Q: This site on a DUF4440 domain-containing protein mixes oily side chains on its strands with acidic ones on a helix. How does a binder cover the first kind without stranding the second? The binder is a nanobody, and numbering runs sequentially along each chain rather than by an antibody scheme.

Target: MSLLEAERALQAAQRGGDVSALEELLHPRCVGVGPDGSVFSKDDDLEGYRSGLLQITRLEEESLDVQEDALSGVTRLVAAVDAIQGGTAVSARLTYTRLWVRAGESWRVLAATLAPASEPA

Starting nanobody: EVQLVESGGGLVQPGGSLRLSCAASGFTLLDSSISWVRQAPGKGLEWIGRISGRGITKYNPSLKSLVTISRDNSKNTLYLQMNSLRAEDTATYYCARLVVGIRGTFDIWGQGTTVTVSS

This is the structural model for those sequences.
Amino acid sequence: MSLLEAERALQAAQRGGDVSALEELLHPRCVGVGPDGSVFSKDDDLEGYRSGLLQITRLEEESLDVQEDALSGVTRLVAAVDAIQGGTAVSARLTYTRLWVRAGESWRVLAATLAPASEPA
Amino acid sequence: EVQLVESGGGLVQPGGSLRLSCAASGFTLLDSSISWVRQAPGKGLEWIGRISGRGITKYNPSLKSLVTISRDNSKNTLYLQMNSLRAEDTATYYCARLVVGIRGTFDIWGQGTTVTVSS
């Protein structure tokens, strides 16, 4: 599986709220930083989807950079995202920066940041 | 209606200990990750730690030796135990429900409880 395929599988899992797929794509020790600077774990991320408190209704890839090495890689996604979050409809344009590590023939996210995307130049 | 309500703040001497409570209503702690966050006067927010719905804790590394987060599921309440308190621990302490989302990760905040560490 290429890193590009893994990144797009993760996007599809987010759109579908597919906890089983997310479980496989996230490293057990995964650490994330949200747009407000708060730190979250794999379990925090999965709980948002399991509980229904986070429901992504649109995730549109605007750009994607992939840097794949033999054992690690980085993806940087700029996406337009619509969601129901805690019962409230929200929209944002986000940059997801993800550090991936190889796990056998697959990839797992070890770290990620979510940040508001800059306006294009 | 969902709420988080902090309690247990007050005046404490340096070196002392204090246990804060955060009572949840309108949702179960078994399905949610809750963080403790504090704000010292004139400062920004500082994340202390959290407990997941499964009961797994994580802490800010700079505070890990001074704090313990626990939960009583039968009371739908979580706790922050703070030890060896110093003047720099003077702050308003909040609990907040974590949702990993697109605008921010906390969707419900308590009103806060104030801790003053004074000699």
């Amino acid at each position: 599986m290429s890193l590009l395929e893994a990144e797009r599988a993760l996007q599809a899992a987010q759109r579908g709220g597919d906890v089983s797929a997310l479980e496989e794509l996230l490293h057990p020790r995964c650490v994330g930083v949200g747009p407000d600077g708060s730190v979250f774990s794999k379990d925090d991320d999965l709980e948002g989807y399991r509980s229904g408190l986070l429901q992504i209704t649109r995730l549109e890839e605007e750009s994607l950079d992939v840097q794949e090495d033999a054992l690690s890689g980085v993806t940087r996604l700029v996406a337009a995202v619509d969601a129901i979050q805690g019962g409230t409809a929200v929209s944002a344009r986000l940059t997801y920066t993800r550090l991936w590590v190889r796990a056998g023939e697959s990839w797992r996210v070890l770290a990620a940041t979510l940040a508001p995307a800059s306006e294009p130049a | 209606e969902v709420q988080l309500v902090e309690s247990g703040g007050g005046l404490v001497q340096p070196g002392g200990s204090l246990r804060l409570s955060c009572a949840a209503s309108g949702f179960t702690l078994l399905d949610s990750s809750i963080s403790w966050v504090r704000q010292a006067p004139g400062k920004g927010l500082e994340w202390i730690g959290r407990i997941s719905g499964r009961g797994i804790t994580k802490y800010n590394p700079s505070l890990k030796s001074l704090v313990t987060i626990s939960r009583d599921n039968s009371k739908n309440t979580l706790y922050l135990q703070m030890n060896s308190l110093r003047a720099e621990d003077t702050a308003t302490y909040y609990c907040a429900r974590l949702v990993v989302g697109i605008r921010g990760t906390f969707d419900i905040w308590g009103q806060g409880t104030t801790v003053t560490v004074s000699s």

A: In general, nonpolar surfaces need a close match in shape, while polar groups need partners to replace the water they lose. Every structure and binding change here is a computational prediction, not an observation. Each mutant is built on the current lead and compared with it.

Q: Would the T105A mutant bind less well than the starting nanobody?

A: No, it is predicted to bind far better. The start has no reliable modelled pose, whereas the mutant settles into place, with Ala105 in its CDR3 loop making a backbone hydrogen bond to the target's Asp36. Threonine has the same backbone groups, so the likely advantage is a smaller, unbranched side chain that lets the loop approach. This mutant becomes the current lead.

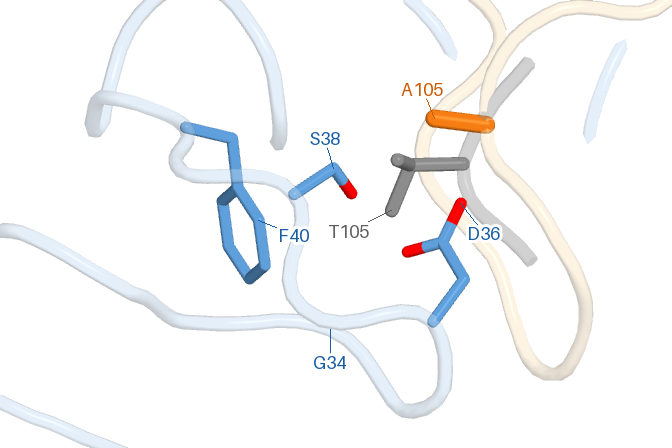
T105A is shown with the old side chain in gray, the new one in orange, and target residues Gly34, Asp36, Ser38 and Phe40 in blue. In every panel, a dashed line is a polar contact in that particular model; the text follows the consensus of the predictions, so the two can differ.

Q: Is the I102M mutant a stronger or weaker binder than the current lead?

A: Much weaker, by prediction. The binder's Ile102, in CDR3, rests against the target's Val81, Ala83, Val90, Ser91, Ala92 and Leu94, a mostly nonpolar strand surface, and makes a backbone hydrogen bond to its Gln85. With methionine, no dependable pose emerges. It is also hydrophobic, but its flexible, unbranched chain may fill this patch less snugly.

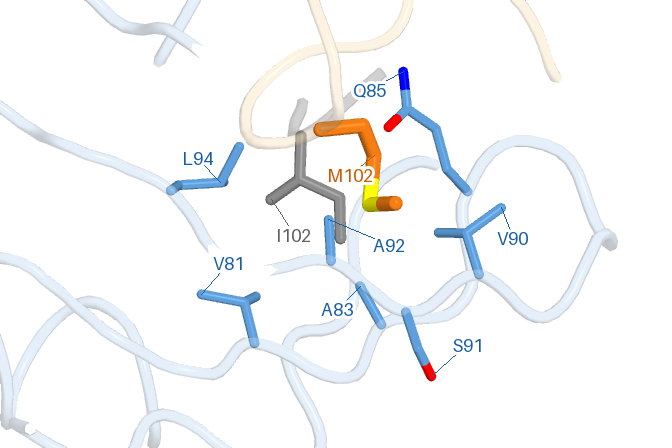
I102M is shown among target residues including Val81, Ala83, Val90 and Leu94.

Q: How would you categorise I102Y: affinity-enhancing, affinity-reducing or affinity-neutral?

A: Strongly affinity-reducing, in the model. Isoleucine's packing across the strands again gives way to an uncertain placement. Tyrosine's long, flat ring and polar hydroxyl probably suit this patch less than a compact, branched hydrocarbon does. The lead keeps Ile102.

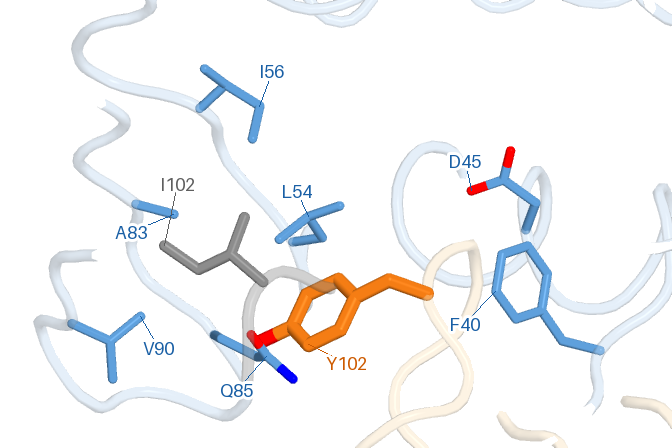
I102Y is laid onto the current lead's pose, near target residues including Phe40, Leu54, Ile56 and Ala83.

Q: What is the binding consequence of G104K?

A: Improvement, as predicted. The binder's Gly104, in CDR3, makes a backbone hydrogen bond to the target's Gln85, and lysine keeps it, while the binder's Arg97 loses contact with the target's Leu53. These contacts don't explain the gain. Lysine may restrain the loop more than glycine while remaining comfortable in water. The current lead now carries T105A and G104K.

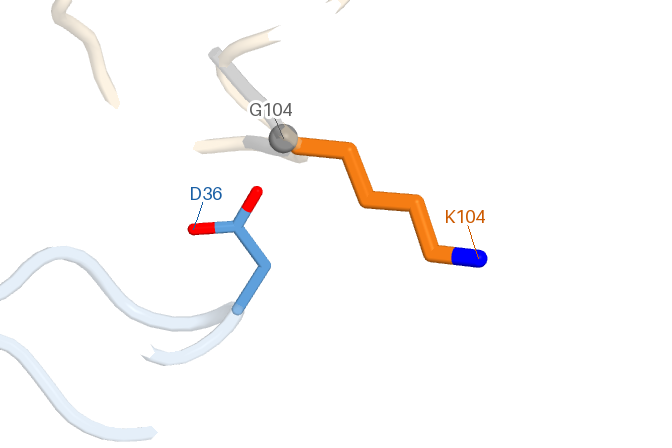
G104K is shown beside the target's Asp36.

Q: Does combining L98A, R103N and A105T sacrifice binding strength?

A: Yes, a great deal of predicted strength is sacrificed. In the lead's CDR3, Leu98 lies against the target's Asp44, Arg103 meets the target's Val90 and Gln85, and Ala105 has its backbone bond to the target's Asp36. The mutant has no convincing pose. Restoring threonine is a reasonable suspect, given the T105A result, but the three effects can't be separated here.

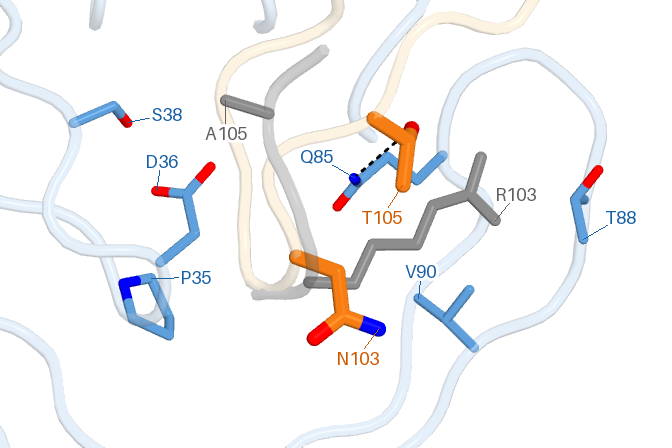
R103N and A105T are shown with target residues including Asp36, Ser38, Gln85 and Val90.

Q: Is R103G a neutral change as far as binding goes?

A: Yes, it is computed to be about neutral. Glycine keeps the backbone hydrogen bond to the target's Gln85 but gives up arginine's packing against the target's Val90, and the binder's Ile102 slips off the target's Ala92. This suggests that the backbone matters more than the side chain here. With no clear gain, the lead retains Arg103.

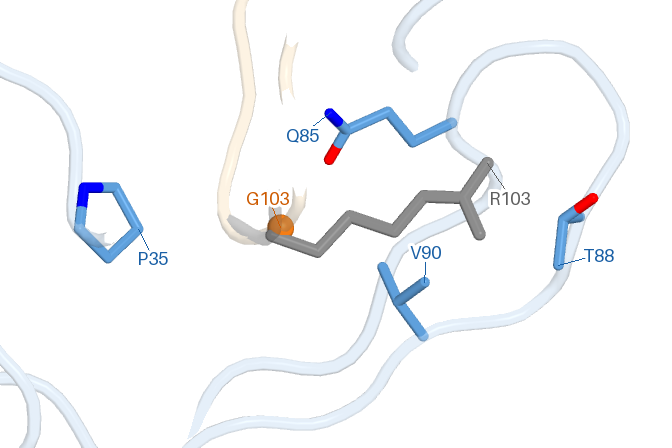
R103G is shown with the target's Pro35, Gln85, Thr88 and Val90.

Q: Would the V100W mutant bind less well than the current lead?

A: Yes, it is expected to bind far less well. The binder's Val100, in CDR3, nestles against the target's Phe40, Asp44 and Asp45, and tryptophan leaves the nanobody without a settled position. Its two fused rings may be too large or the wrong shape for that space.

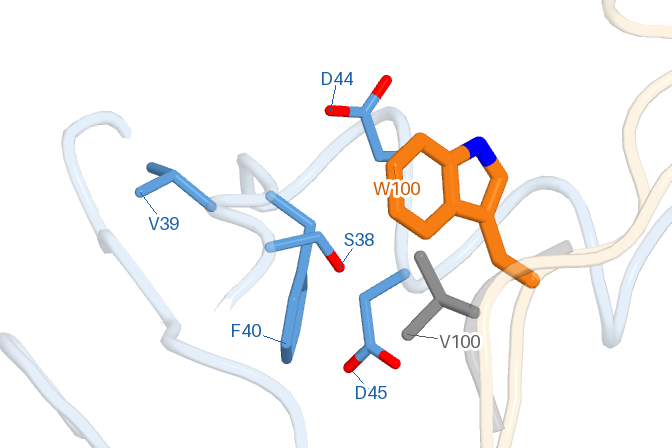
V100W is shown near target residues including Phe40, Asp44 and Asp45.

Q: Do S32A, V100I and D107N together make a stronger or weaker binder?

A: A much weaker one, the model predicts. In the lead, Val100 has the packing just described, Ser32 in CDR1 grazes the target's Glu47 and Leu53, and Asp107 in CDR3 only brushes the target's Gly86. The edits remove a hydroxyl, add a carbon and neutralise a charge. Each sounds mild, yet together they leave no reliable pose, and none can be singled out.

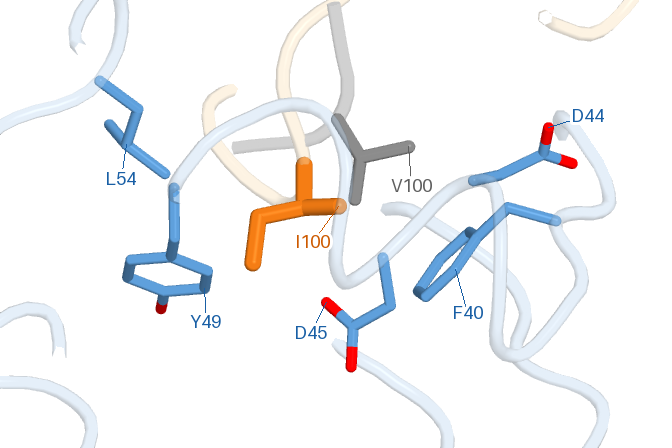
V100I is shown with the target's Phe40, Asp44, Asp45, Tyr49 and Leu54.

Q: Is S32R affinity-enhancing, affinity-reducing or affinity-neutral?

A: Sharply affinity-reducing, by prediction. Serine sits at the fringe of the target's Glu47 and Leu53. Arginine could in principle pair with that glutamate, but the modelled complex becomes uncertain. There may be too little room for so long a side chain, whatever its charge.

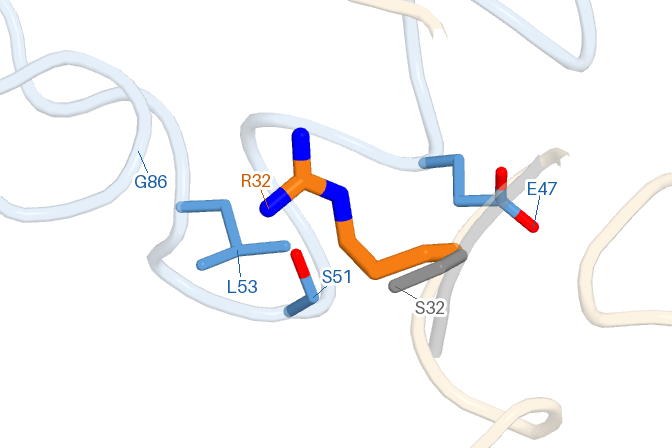
S32R is overlaid on the current lead's pose beside the target's Glu47, Ser51, Leu53 and Gly86.

Q: What verdict describes binding after D31Q, S32P and K104Y?

A: Decline, and the predicted drop is large. The lead's Asp31, in CDR1, leans on the target's Ser51, next to the light contacts of its own Ser32, while its Lys104 makes a backbone bond to the target's Gln85. No trustworthy pose survives the edits. Proline could distort CDR1, or either larger side chain could crowd the interface, but the cause is unresolved.

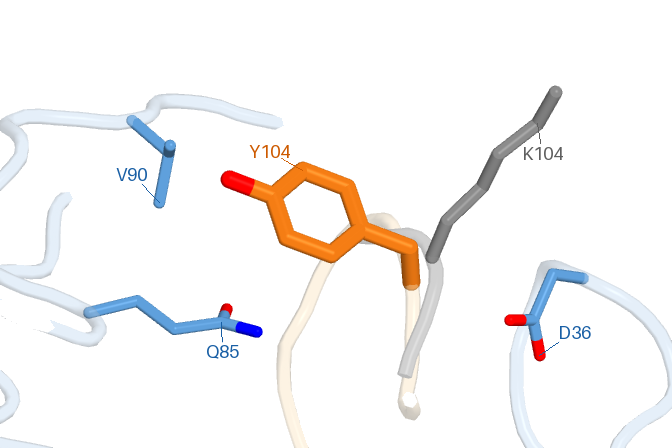
K104Y is shown with the target's Asp36, Gln85 and Val90.

Q: Does V99S sacrifice binding strength?

A: Yes, computed strength falls steeply. The binder's Val99, in CDR3, presses against the target's Leu53 and Gln85 and makes a backbone hydrogen bond to the latter. Serine hardly reaches Gln85. The binder's Val100 also shifts from the target's Phe40, Asp44 and Asp45 to its Gly48 and Leu53, while the binder's Leu98 moves onto Phe40. Valine's nonpolar bulk seems to keep this stretch of loop aligned.

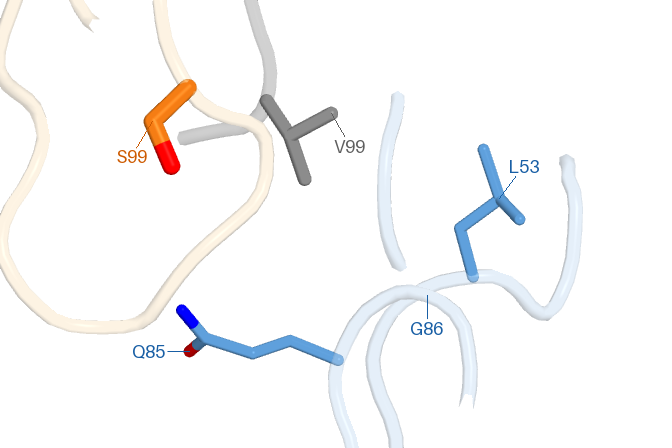
V99S is shown with the target's Leu53, Gln85 and Gly86.

Q: Is D107T neutral for binding?

A: No, it is predicted to be highly detrimental. The binder's Asp107 only skims the target's Gly86, yet with threonine the nanobody finds no clear placement. So slight a contact doesn't account for the loss. Aspartate may instead help shape the base of CDR3.

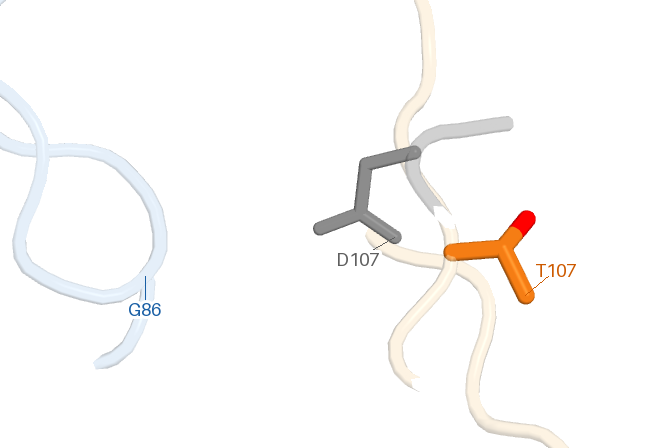
D107T is shown beside the target's Gly86.

Q: Would the K104I mutant bind less well than the current lead?

A: Yes, less well in the model. Isoleucine trades the backbone bond to the target's Gln85 for packing against its Gly34, Ser38 and Phe40. The binder's Arg54 gains a salt bridge to the target's Glu23 and contact with its Asp43, and the binder's Arg97 regains the target's Leu53. However, the binder's Ile102, Arg103 and Ala105 lose their respective links to the target's Ala92, Val90 and Asp36. The new oily contact may pull the loop out of a better arrangement, and Lys104 stays.

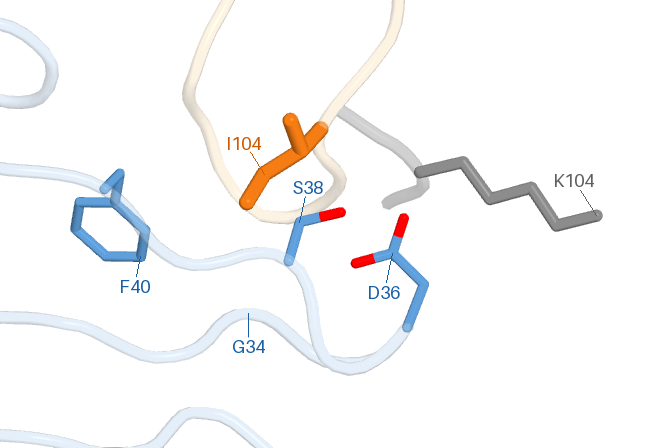
K104I is shown with the target's Gly34, Asp36, Ser38 and Phe40.

Q: Is the R54Q mutant a stronger or weaker binder?

A: Weaker, according to the prediction. The binder's Arg54, in CDR2, lies near the target's Arg50, another positive charge. Glutamine removes that pairing and rests against the target's Asp43, while the binder's Arg97 picks up the target's Leu53. Those changes look helpful and don't explain the decline. Perhaps attraction to the helix's acidic residues outweighs the one repulsion.

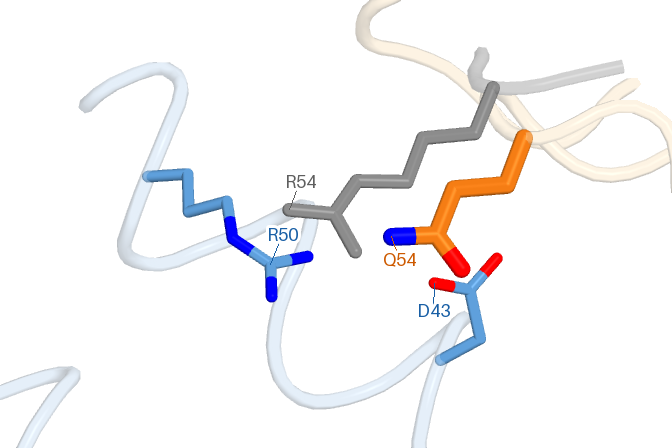
R54Q is shown with the target's Asp43 and Arg50.

Q: Does D31F count as enhancing, reducing or neutral for affinity?

A: It greatly reduces predicted affinity. Aspartate's contact with the target's Ser51 gives way to a poorly defined complex. A large hydrophobic ring is plausibly a bad match for this polar part of the helix.

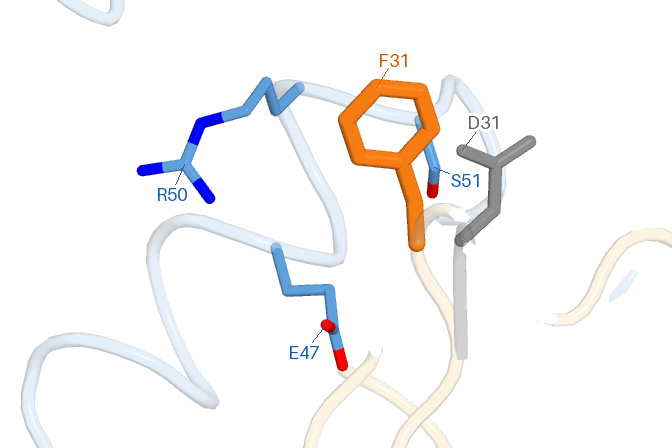
D31F is placed on the current lead's pose near the target's Glu47, Arg50 and Ser51.

Q: What does G101F do to binding?

A: Decline, a severe one in the model. The binder's Gly101, in CDR3, passes lightly by the target's Pro35, Leu54, Gln85 and Leu114, and phenylalanine yields no credible pose. Despite those mostly nonpolar neighbours, the loop may need glycine's tiny size or its unusual backbone angles.

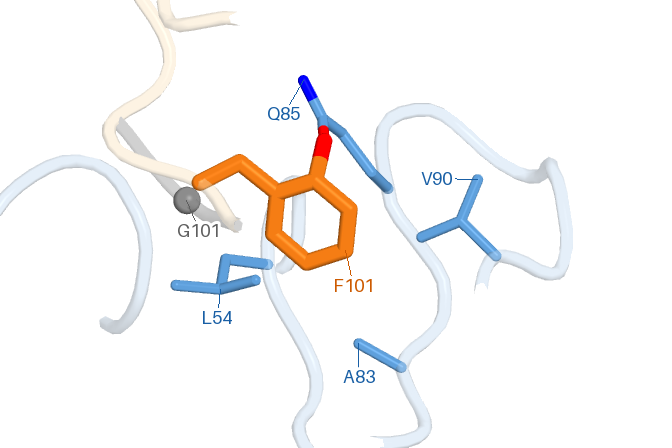
G101F is shown with the target's Leu54, Ala83, Gln85 and Val90.

Q: Does combining V100F, I102L and F106Y sacrifice binding strength?

A: No, predicted strength improves. In CDR3, Phe100 keeps contact with the target's Phe40 and Asp44, though not Asp45, possibly gaining from aromatic packing. The binder's Leu102 holds the target's Val81, Ala83, Val90 and Ser91 and the backbone bond to Gln85, but lets go of Ala92 and Leu94. The binder's Phe106 grazes the target's Asp36 and Ser38, whereas Tyr106 makes no lasting contact. Elsewhere, the binder's Ser33 gains a hydrogen bond to the target's Glu47, and the binder's Leu98 leaves the target's Asp44. No single edit can take the credit, and all three enter the current lead.

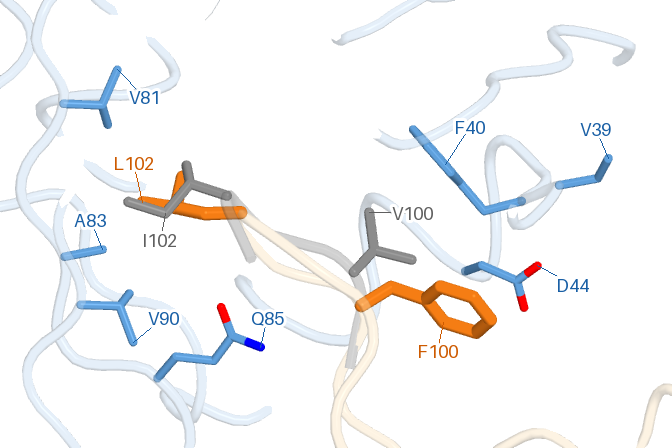
I102L and V100F are shown with target residues including Phe40, Asp44, Val81, Ala83 and Val90.

Q: Which design ranks highest overall?

A: That one, carrying V100F, I102L, G104K, T105A and F106Y. It has a confidently modelled interface and is predicted to bind far better than the start.

Its sequence: EVQLVESGGGLVQPGGSLRLSCAASGFTLLDSSISWVRQAPGKGLEWIGRISGRGITKYNPSLKSLVTISRDNSKNTLYLQMNSLRAEDTATYYCARLVFGLRKAYDIWGQGTTVTVSS

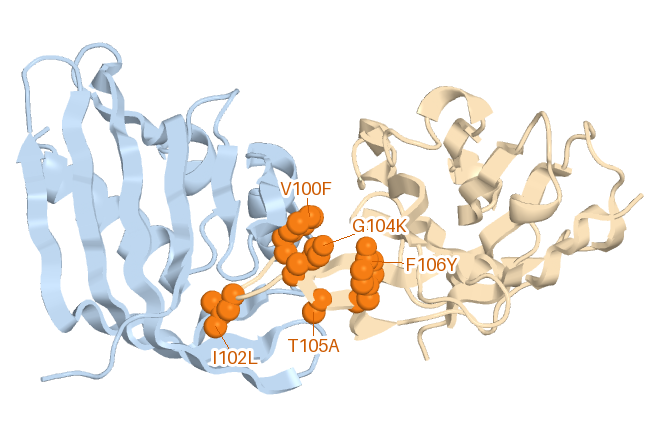
The whole final complex is shown with the target in pale blue, the binder in pale orange, and side chains that differ from the start as orange spheres.

Q: What does this target want from a binder?

A: The predictions favor a CDR3 that combines fitted hydrophobic side chains with backbone hydrogen bonds to the target's Gln85, made in the best design by Val99, Leu102 and Arg103. Along that loop, they favor valine at 99 against the target's Leu53, valine or phenylalanine at 100 against its Phe40, glycine at 101, and isoleucine or leucine at 102 on its nonpolar strands. Phenylalanine and leucine are supported only together, alongside Tyr106. Binder position 103 can spare its side chain, while 104 does best with lysine, 105 with small alanine and 107 with aspartate.

Against the helix, they favor polar partners. In the best design, the binder's Arg50 and Arg54 form salt bridges to the target's Asp44 and Asp43 respectively, the binder's Ser33 bonds to the target's Glu47, and the binder's Asp31 meets the target's Ser51. They argue against bulky residues at binder positions 31, 32 and 101, glutamine at 54, serine at 99, tryptophan at 100, methionine or tyrosine at 102, isoleucine at 104, and threonine at 105 or 107.